# Editing a minibinder against a leucine-rich repeat protein

The target was a leucine-rich repeat (LRR) protein from Bacteroidota: MINSAEEFKRLRESESKSEYQRAFTEKASIEICYDILKKYPDLAFWVAQNKTIPIEILYILAEHKNAKVRCMVARKRKIDDFILDKLREDPDEAVRYVLICNTNLSNEKKKLIKTSDSVWLEKQLKEIVENTL

The starting binder had 64 residues: MKKLSAKEIVEKILKNDESVIPYVFEDDNVSFSDVFKEAKKSPEGVKKFIKLLENFDEYYGYDV

Backbone model:
């Protein structure tokens, strides 16, 4: 269990594989996750990677300014309808493409992803939906 | 750590060079928008962009 924001930062920045893997796997409370995001905003990407991340933190990170963070939210297995609604019209084509490629979304839900601004993205969506019928 | 351009990142992922992973994910200045634009220049580049995200899990995570 990760018991402080400072402990998360130390684990993440460690050169030891066993230690930085703990940052991905050990539970941190919602309160500690908020504290990490407040004290160490540049670590938001790595908070998103934690396998035990509270869904409420993913809701916040789905609106993060950095598309890299939003891409990692878009690839999560525990995407729900709330996250889908936030990301389906994301201004970044990379985020929408990662969402289209997420195998935990049904084809019906993938059809909700905006492609009207990109002929290329529309083609990718059609190919993925048609090949996974 | 040496900084890589989006073009250099895509060149490395097209060659299956897994050493690129920390340059992409540990540098806050790497723009996924820019990397994706470069990857879109070929169908293989786009496939490698998605594979890069999968390889991230293996590089930093573990198999459970």
């Amino acid at each position: 269990m990760i018991n402080s924001a400072e402990e998360f930062k130390r684990l993440r920045e460690s050169e030891s594989k066993s230690e930085y893997q703990r940052a991905f796997t050990e539970k941190a409370s919602i309160e500690i996750c908020y504290d990490i995001l407040k004290k160490y905003p540049d670590l938001a990407f790595w908070v998103a990677q934690n396998k035990t991340i509270p869904i409420e933190i993913l809701y916040i990170l789905a609106e993060h300014k950095n598309a890299k963070v939003r891409c990692m939210v878009a690839r999560k297995r525990k995407i729900d309808d709330f996250i889908l609604d936030k990301l389906r019209e994301d201004p970044d084509e990379a985020v929408r493409y990662v969402l289209i490629c997420n195998t935990n979304l049904s084809n019906e839900k993938k059809k909700l992803i905006k492609t009207s601004d990109s002929v290329w993205l529309e083609k990718q969506l059609k190919e993925i939906v048609e090949n996974t019928l | 750590m040496k900084k890589l351009s989006a073009k250099e990142i895509v060149e490395k992922i097209l060659k299956n060079d897994e050493s690129v992973i920390p340059y992409v994910f540990e540098d806050d200045n790497v723009s996924f928008s820019d990397v994706f634009k470069e990857a879109k220049k070929s169908p293989e580049g786009v496939k490698k962009f998605i594979k890069l995200l999968e390889n991230f899990d293996e590089y930093y995570g573990y198999d459970v």

The site was mostly helical. The target offered one hydrophobic patch around Phe45, Trp46 and Met72 and another around Tyr97, Val98 and Trp120, with charges at Lys68, Arg75 and Glu93. The binder met it with helices 2, 3 and 4 and nearby loops.

None of these binders was made or tested; all structures and outcomes were computed.

## Round 1: Leu53Phe

Binder Leu53, in helix 4, rested against target Arg75 and Val98. Leu53Phe yielded a binder predicted to grip about as firmly as the starting design. The ring kept both partners and reached target Cys71, so there was apparently room for it, but the edit was not kept.

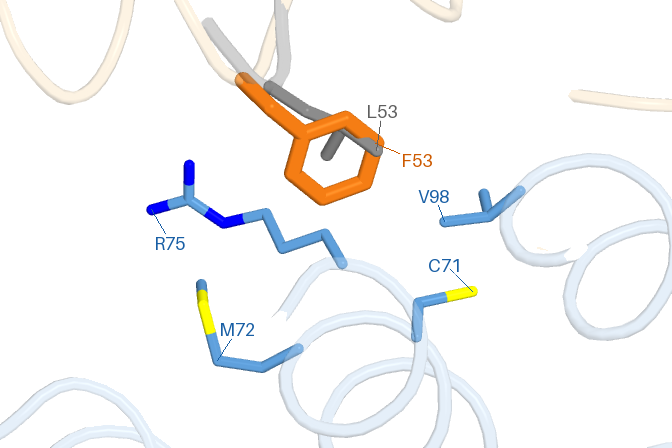
Leu53Phe beside target Cys71, Met72, Arg75 and Val98, with the old side chain gray, the new one orange and target residues blue. Here and below, any dashes link polar atoms that lie close in one sampled model; the description keeps to bonds found in a majority of the models.

## Round 2: Phe36Leu

Binder Phe36, in helix 3, lay against target Glu93, Ala94, Tyr97 and Trp120. With leucine, predicted affinity fell far below that of the starting design. The Tyr97 contact disappeared, as did some packing by binder Lys40, Ile50 and Leu53. Leucine was probably too small to span this aromatic patch, and Phe36 stayed.

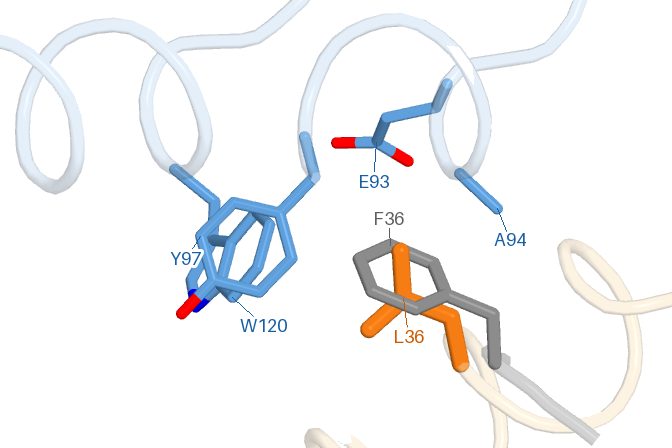
Phe36Leu with target Glu93, Ala94, Tyr97 and Trp120.

## Round 3: Phe32Ile

Binder Phe32, in helix 3, touched target Lys68 and Cys71. The Phe32Ile change seemed to do little to modelled binding. Isoleucine held Lys68 and exchanged Cys71 for target Ala67, plausibly an even trade of small hydrophobic contacts. The starting design remained the best design so far.

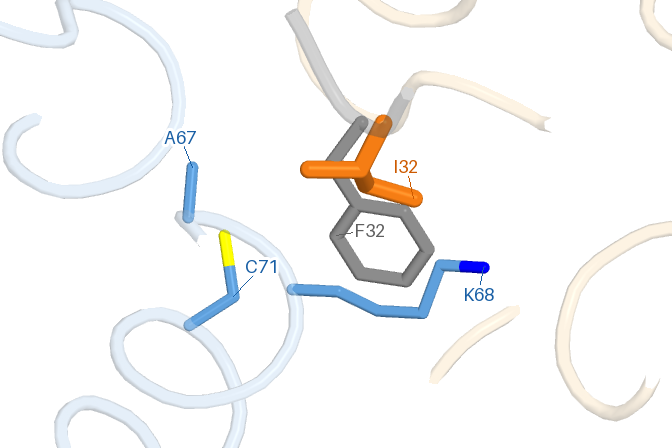
Phe32Ile with target Ala67, Lys68 and Cys71.

## Round 4: Tyr62Ile

Binder Tyr62, in the tail after helix 4, only grazed target Gln21. Tyr62Ile gave a binder expected to hold the target more firmly, and it became the best design so far.

Isoleucine settled against target Phe24 and Gln49, perhaps anchoring a tail position that had contributed little. Elsewhere, binder Phe25 reached target Met72 and binder Val30 gained a backbone hydrogen bond to target Lys68, although binder Tyr60 left target Tyr20.

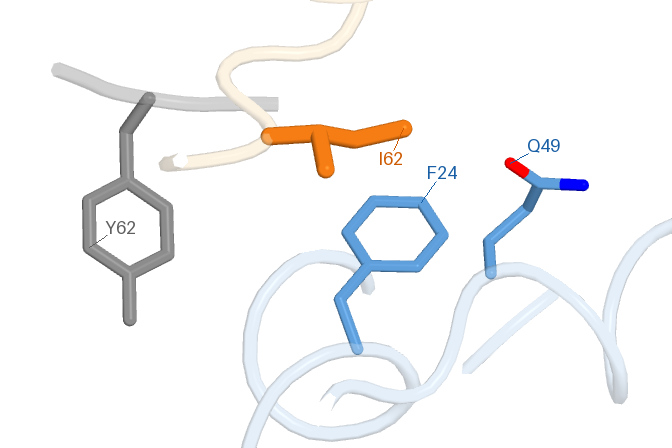
Tyr62Ile with target Phe24 and Gln49, the old binder overlaid on the new pose.

## Round 5: Phe32Ile and Leu53Phe

Binder Phe32 still touched target Lys68 and Cys71, and binder Leu53 touched target Arg75 and Val98. With both replaced, predicted affinity improved over the best design so far, and both edits were carried forward.

Ile32 contacted target Ala67 and Lys68. Phe53 covered target Cys71, Met72, Arg75 and Val98, adding a backbone hydrogen bond to Arg75. Each edit had been neutral alone, so the ring may have covered the surface that position 32 vacated. However, Ile62 was now present too and could have contributed.

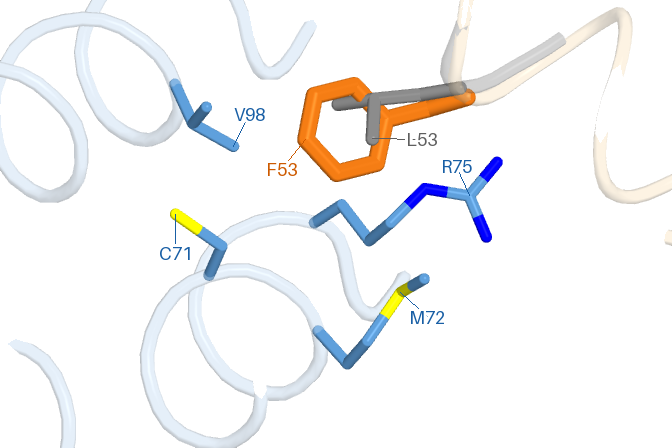
Leu53Phe with target Cys71, Met72, Arg75 and Val98.

## Round 6: Ala6Pro

Binder Ala6, in helix 1, had no lasting contact with the target. The change appeared to leave predicted binding alone and was not kept. Proline made no steady contact either, and was probably tolerated because it sat near the start of the chain, away from the interface.

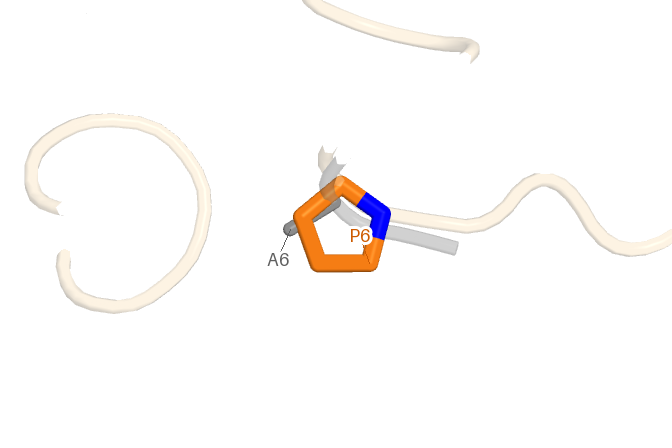
Ala6Pro, with no target residue near enough to show.

## Round 7: Asp57Gly

Binder Asp57, in helix 4, formed a salt bridge with target Arg75. Asp57Gly produced a binder predicted to grip less firmly than the best design so far, so it was dropped. Glycine offered no lasting contact. Losing the charge pair was the likely cost, though glycine also tends to destabilize helices.

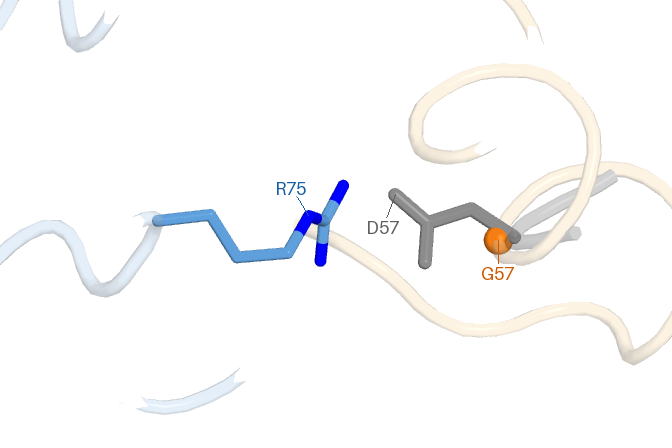
Asp57Gly with target Arg75.

## Round 8: Phe56Leu

Binder Phe56, in helix 4, sat among target Phe45, Trp46, Gln49 and Met72. Computed affinity diminished with leucine, and Phe56 stayed. Leucine reached the same partners, so those alone did not explain the result. It may have filled the space less completely, and binder Phe25 also lost target Met72.

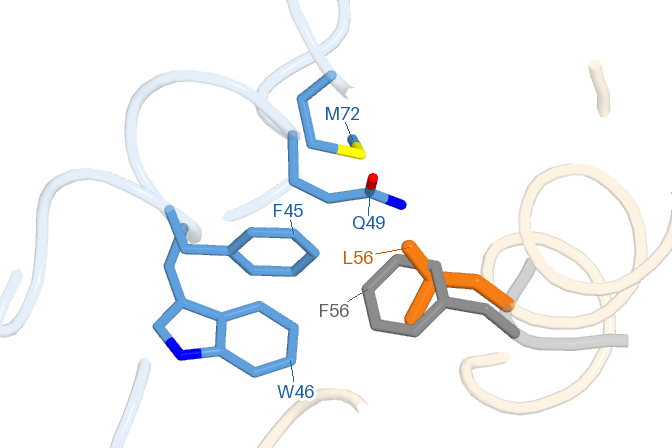
Phe56Leu with target Phe45, Trp46, Gln49 and Met72.

## Round 9: Ile50Phe and Phe53Val

In helix 4, binder Ile50 touched target Tyr97, Val98 and Cys101, while binder Phe53 covered target Cys71, Met72, Arg75 and Val98. The pair of edits seemed to hurt predicted binding and was discarded.

Phe50 kept its predecessor's partners, but Val53 reached only Arg75 and lost the backbone hydrogen bond. Shrinking position 53 was a plausible cause, though this round could not separate the edits.

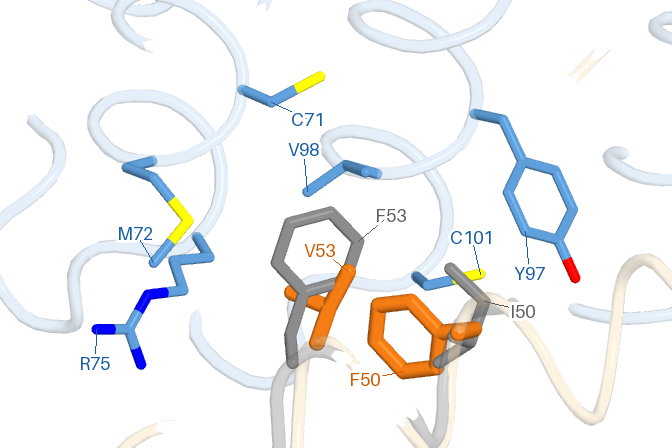
Ile50Phe and Phe53Val with target Cys71, Met72, Arg75, Tyr97, Val98 and Cys101.

## Round 10: Ile32Phe and Asp63Ser

Binder Ile32 touched target Ala67 and Lys68. In the tail, binder Asp63 made a salt bridge and a backbone hydrogen bond with target Lys51. Together the edits gave a weaker modelled grip, and neither was kept.

Ser63 still hydrogen-bonded to Lys51 but could not pair with its charge. Phe32 traded Ala67 for target Cys71, and binder Phe53 lost its hydrogen bond to target Arg75. Either edit might have been responsible.

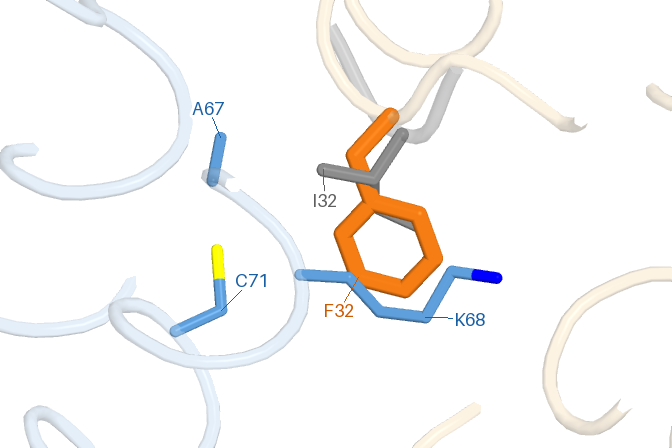
Ile32Phe with target Ala67, Lys68 and Cys71.

## Round 11: Val24Ile and Asp57Glu

Binder Val24, in helix 2, made a backbone hydrogen bond to target Lys68, and binder Asp57 paired with target Arg75. Predicted affinity was roughly retained, and the best design so far stood. Both interactions survived, which suggested that charge mattered more than exact length at position 57.

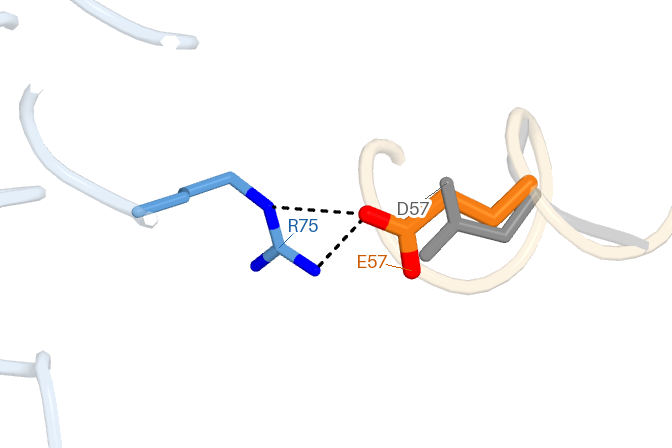
Asp57Glu with target Arg75.

## Round 12: Ile50Phe

Binder Ile50, lying against target Tyr97, Val98 and Cys101, was now edited alone. The change appeared to hurt computed binding and was dropped. Phe50 kept Tyr97 and Cys101 but missed Val98. It had reached Val98 when paired with Val53 in round 9, so rings at both binder positions may have crowded each other.

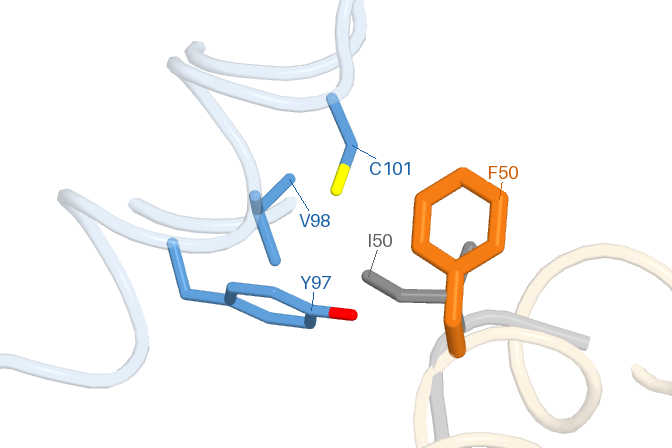
Ile50Phe with target Tyr97, Val98 and Cys101.

## Round 13: Asp27Ser

Binder Asp27, in the loop after helix 2, made a backbone hydrogen bond to target Lys68. Asp27Ser yielded about the same predicted grip and was not kept. Serine preserved the bond, which presumably did not need an acidic side chain. Binder Asp28 gained polar contacts with target Asn66 and Lys68, without evident net benefit.

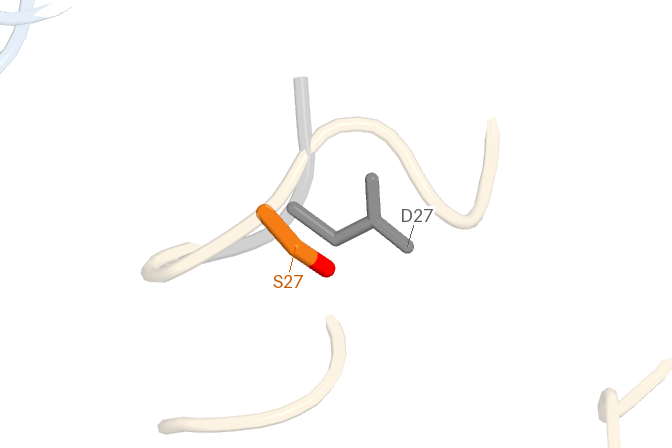
Asp27Ser, with no target residue close enough to draw.

## Round 14: Lys40Pro

Binder Lys40, in helix 3, lay against target Glu93 and Trp120 and formed a salt bridge with Glu93. Predicted affinity dropped sharply with proline, so Lys40 stayed.

Proline touched both residues but lost the bridge. Farther away, binder Glu26 lost target Arg12 and Trp46. Proline cannot donate a backbone hydrogen bond, so it may have distorted the helix and shifted the binder.

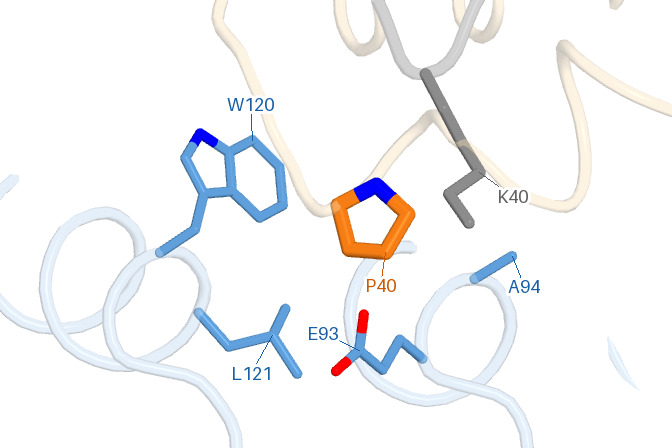
Lys40Pro with target Glu93, Ala94, Trp120 and Leu121, the old binder overlaid on the new pose.

## Round 15: Val46Ala

Binder Val46, in helix 4, touched target Tyr97 and Trp120. The Val46Ala change seemed to help predicted binding and was carried forward.

Alanine kept both contacts and added a backbone hydrogen bond to Tyr97, which binder Phe49 now also reached. Binder Asp28 gained a salt bridge with target Lys68. The smaller, helix-friendly side chain probably let helix 4 settle closer to the aromatic patch.

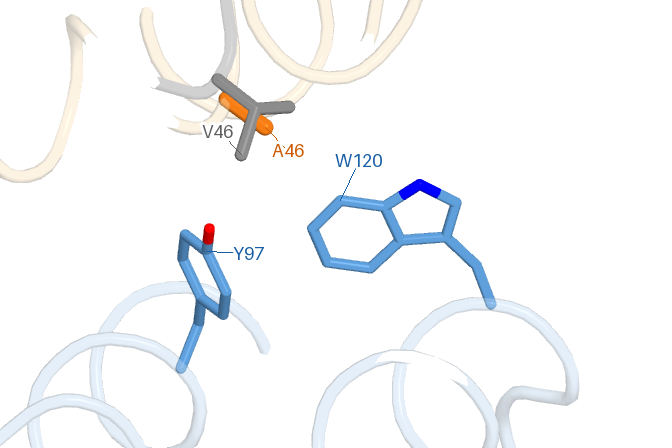
Val46Ala with target Tyr97 and Trp120.

## Round 16: Phe56Met

Binder Phe56 still sat among target Phe45, Trp46, Gln49 and Met72. Phe56Met gave a binder expected to grip less firmly than the best design so far, and it was discarded. Methionine lost Trp46 while keeping the others. Together with round 8, this suggested that the patch preferred a broad, rigid ring to an aliphatic chain.

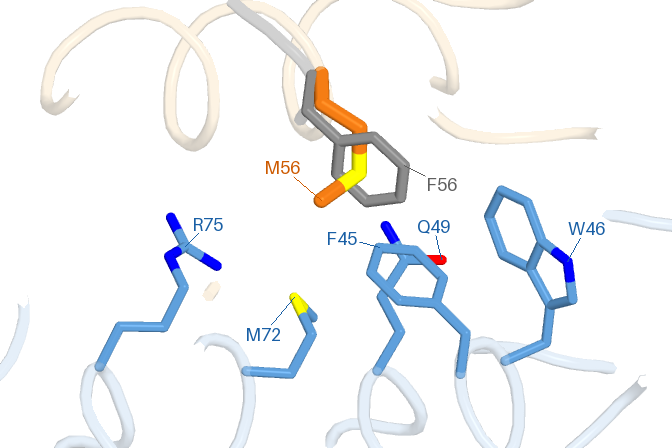
Phe56Met with target Phe45, Trp46, Gln49, Met72 and Arg75.

## Round 17: Phe25Lys

Binder Phe25, in helix 2, touched target Phe45, Lys68 and Met72, with a backbone hydrogen bond to Lys68. Modelled affinity was greatly diminished by lysine, so Phe25 stayed. Lys25 reached only target Phe45 and Trp46, and binder Asp27 also lost its bond to Lys68. A positive charge was probably poorly suited to a hydrophobic spot beside a target lysine.

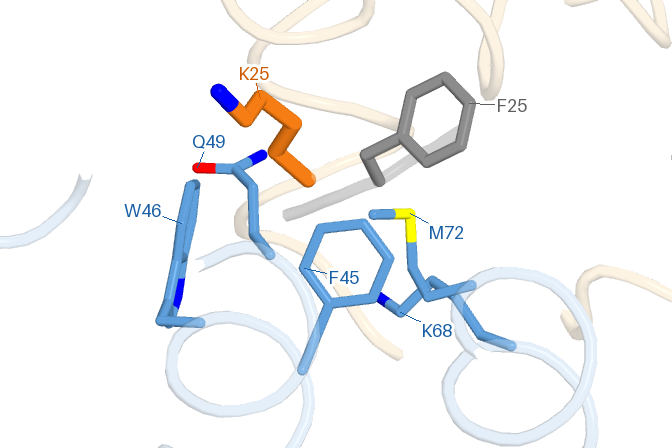
Phe25Lys with target Phe45, Trp46, Gln49, Lys68 and Met72.

## Round 18: Ser33Pro

Binder Ser33, in helix 3, hydrogen-bonded to target Asp92. The change seemed to hurt predicted binding and was not kept. Proline touched target Ala67 and Asp92 but had no hydroxyl for the bond, and binder Ile32 lost target Ala67 and Cys71. Both losses likely contributed.

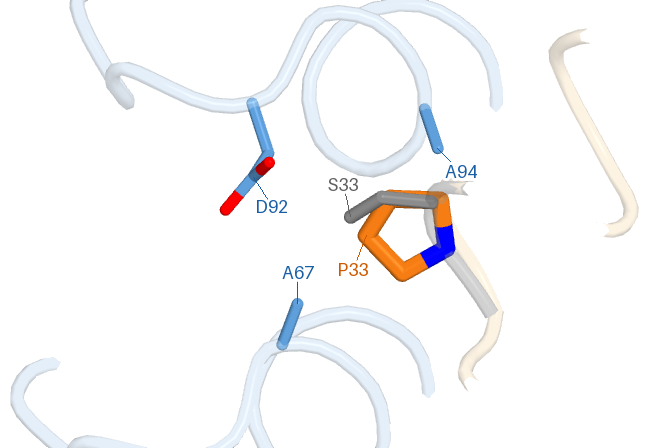
Ser33Pro with target Ala67, Asp92 and Ala94.

## What this target wants from a binder

The best design overall carried Phe32Ile, Val46Ala, Leu53Phe and Tyr62Ile. It was predicted to bind far better than the start, with a confidently modelled interface.

Its sequence was: MKKLSAKEIVEKILKNDESVIPYVFEDDNVSISDVFKEAKKSPEGAKKFIKLFENFDEYYGIDV

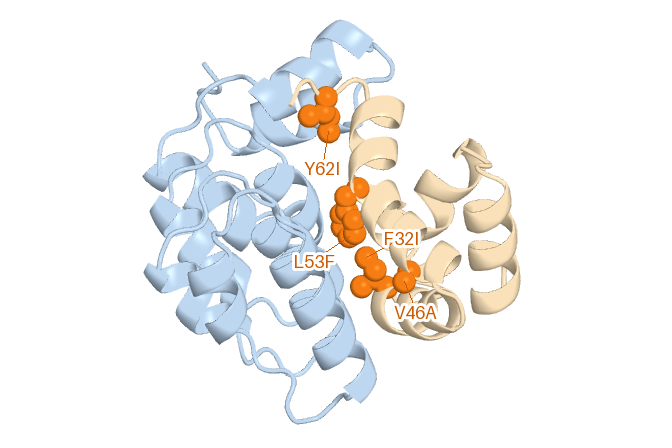
The final complex, with the target pale blue, the binder pale orange and side chains that differ from the start as orange spheres.

The predictions favored phenylalanine at binder positions 25 and 56, against the target's Phe45 and Met72 patch, and at 36, against target Tyr97 and Trp120. Size had to suit each spot on the binder: small at 46, isoleucine at 50 and 62, and Phe53 together with Ile32.

Around that core, they favored an acid at binder position 57 for target Arg75, serine at 33 for target Asp92 and lysine at 40 for target Glu93, although the last two were compared only with proline. Backbone hydrogen bonds to target Lys68 tolerated modest edits at binder positions 24 and 27.

The predictions argued against replacing the binder's core rings with aliphatic or charged side chains, adding a ring at position 50, and putting proline or glycine at helical positions that contact the target.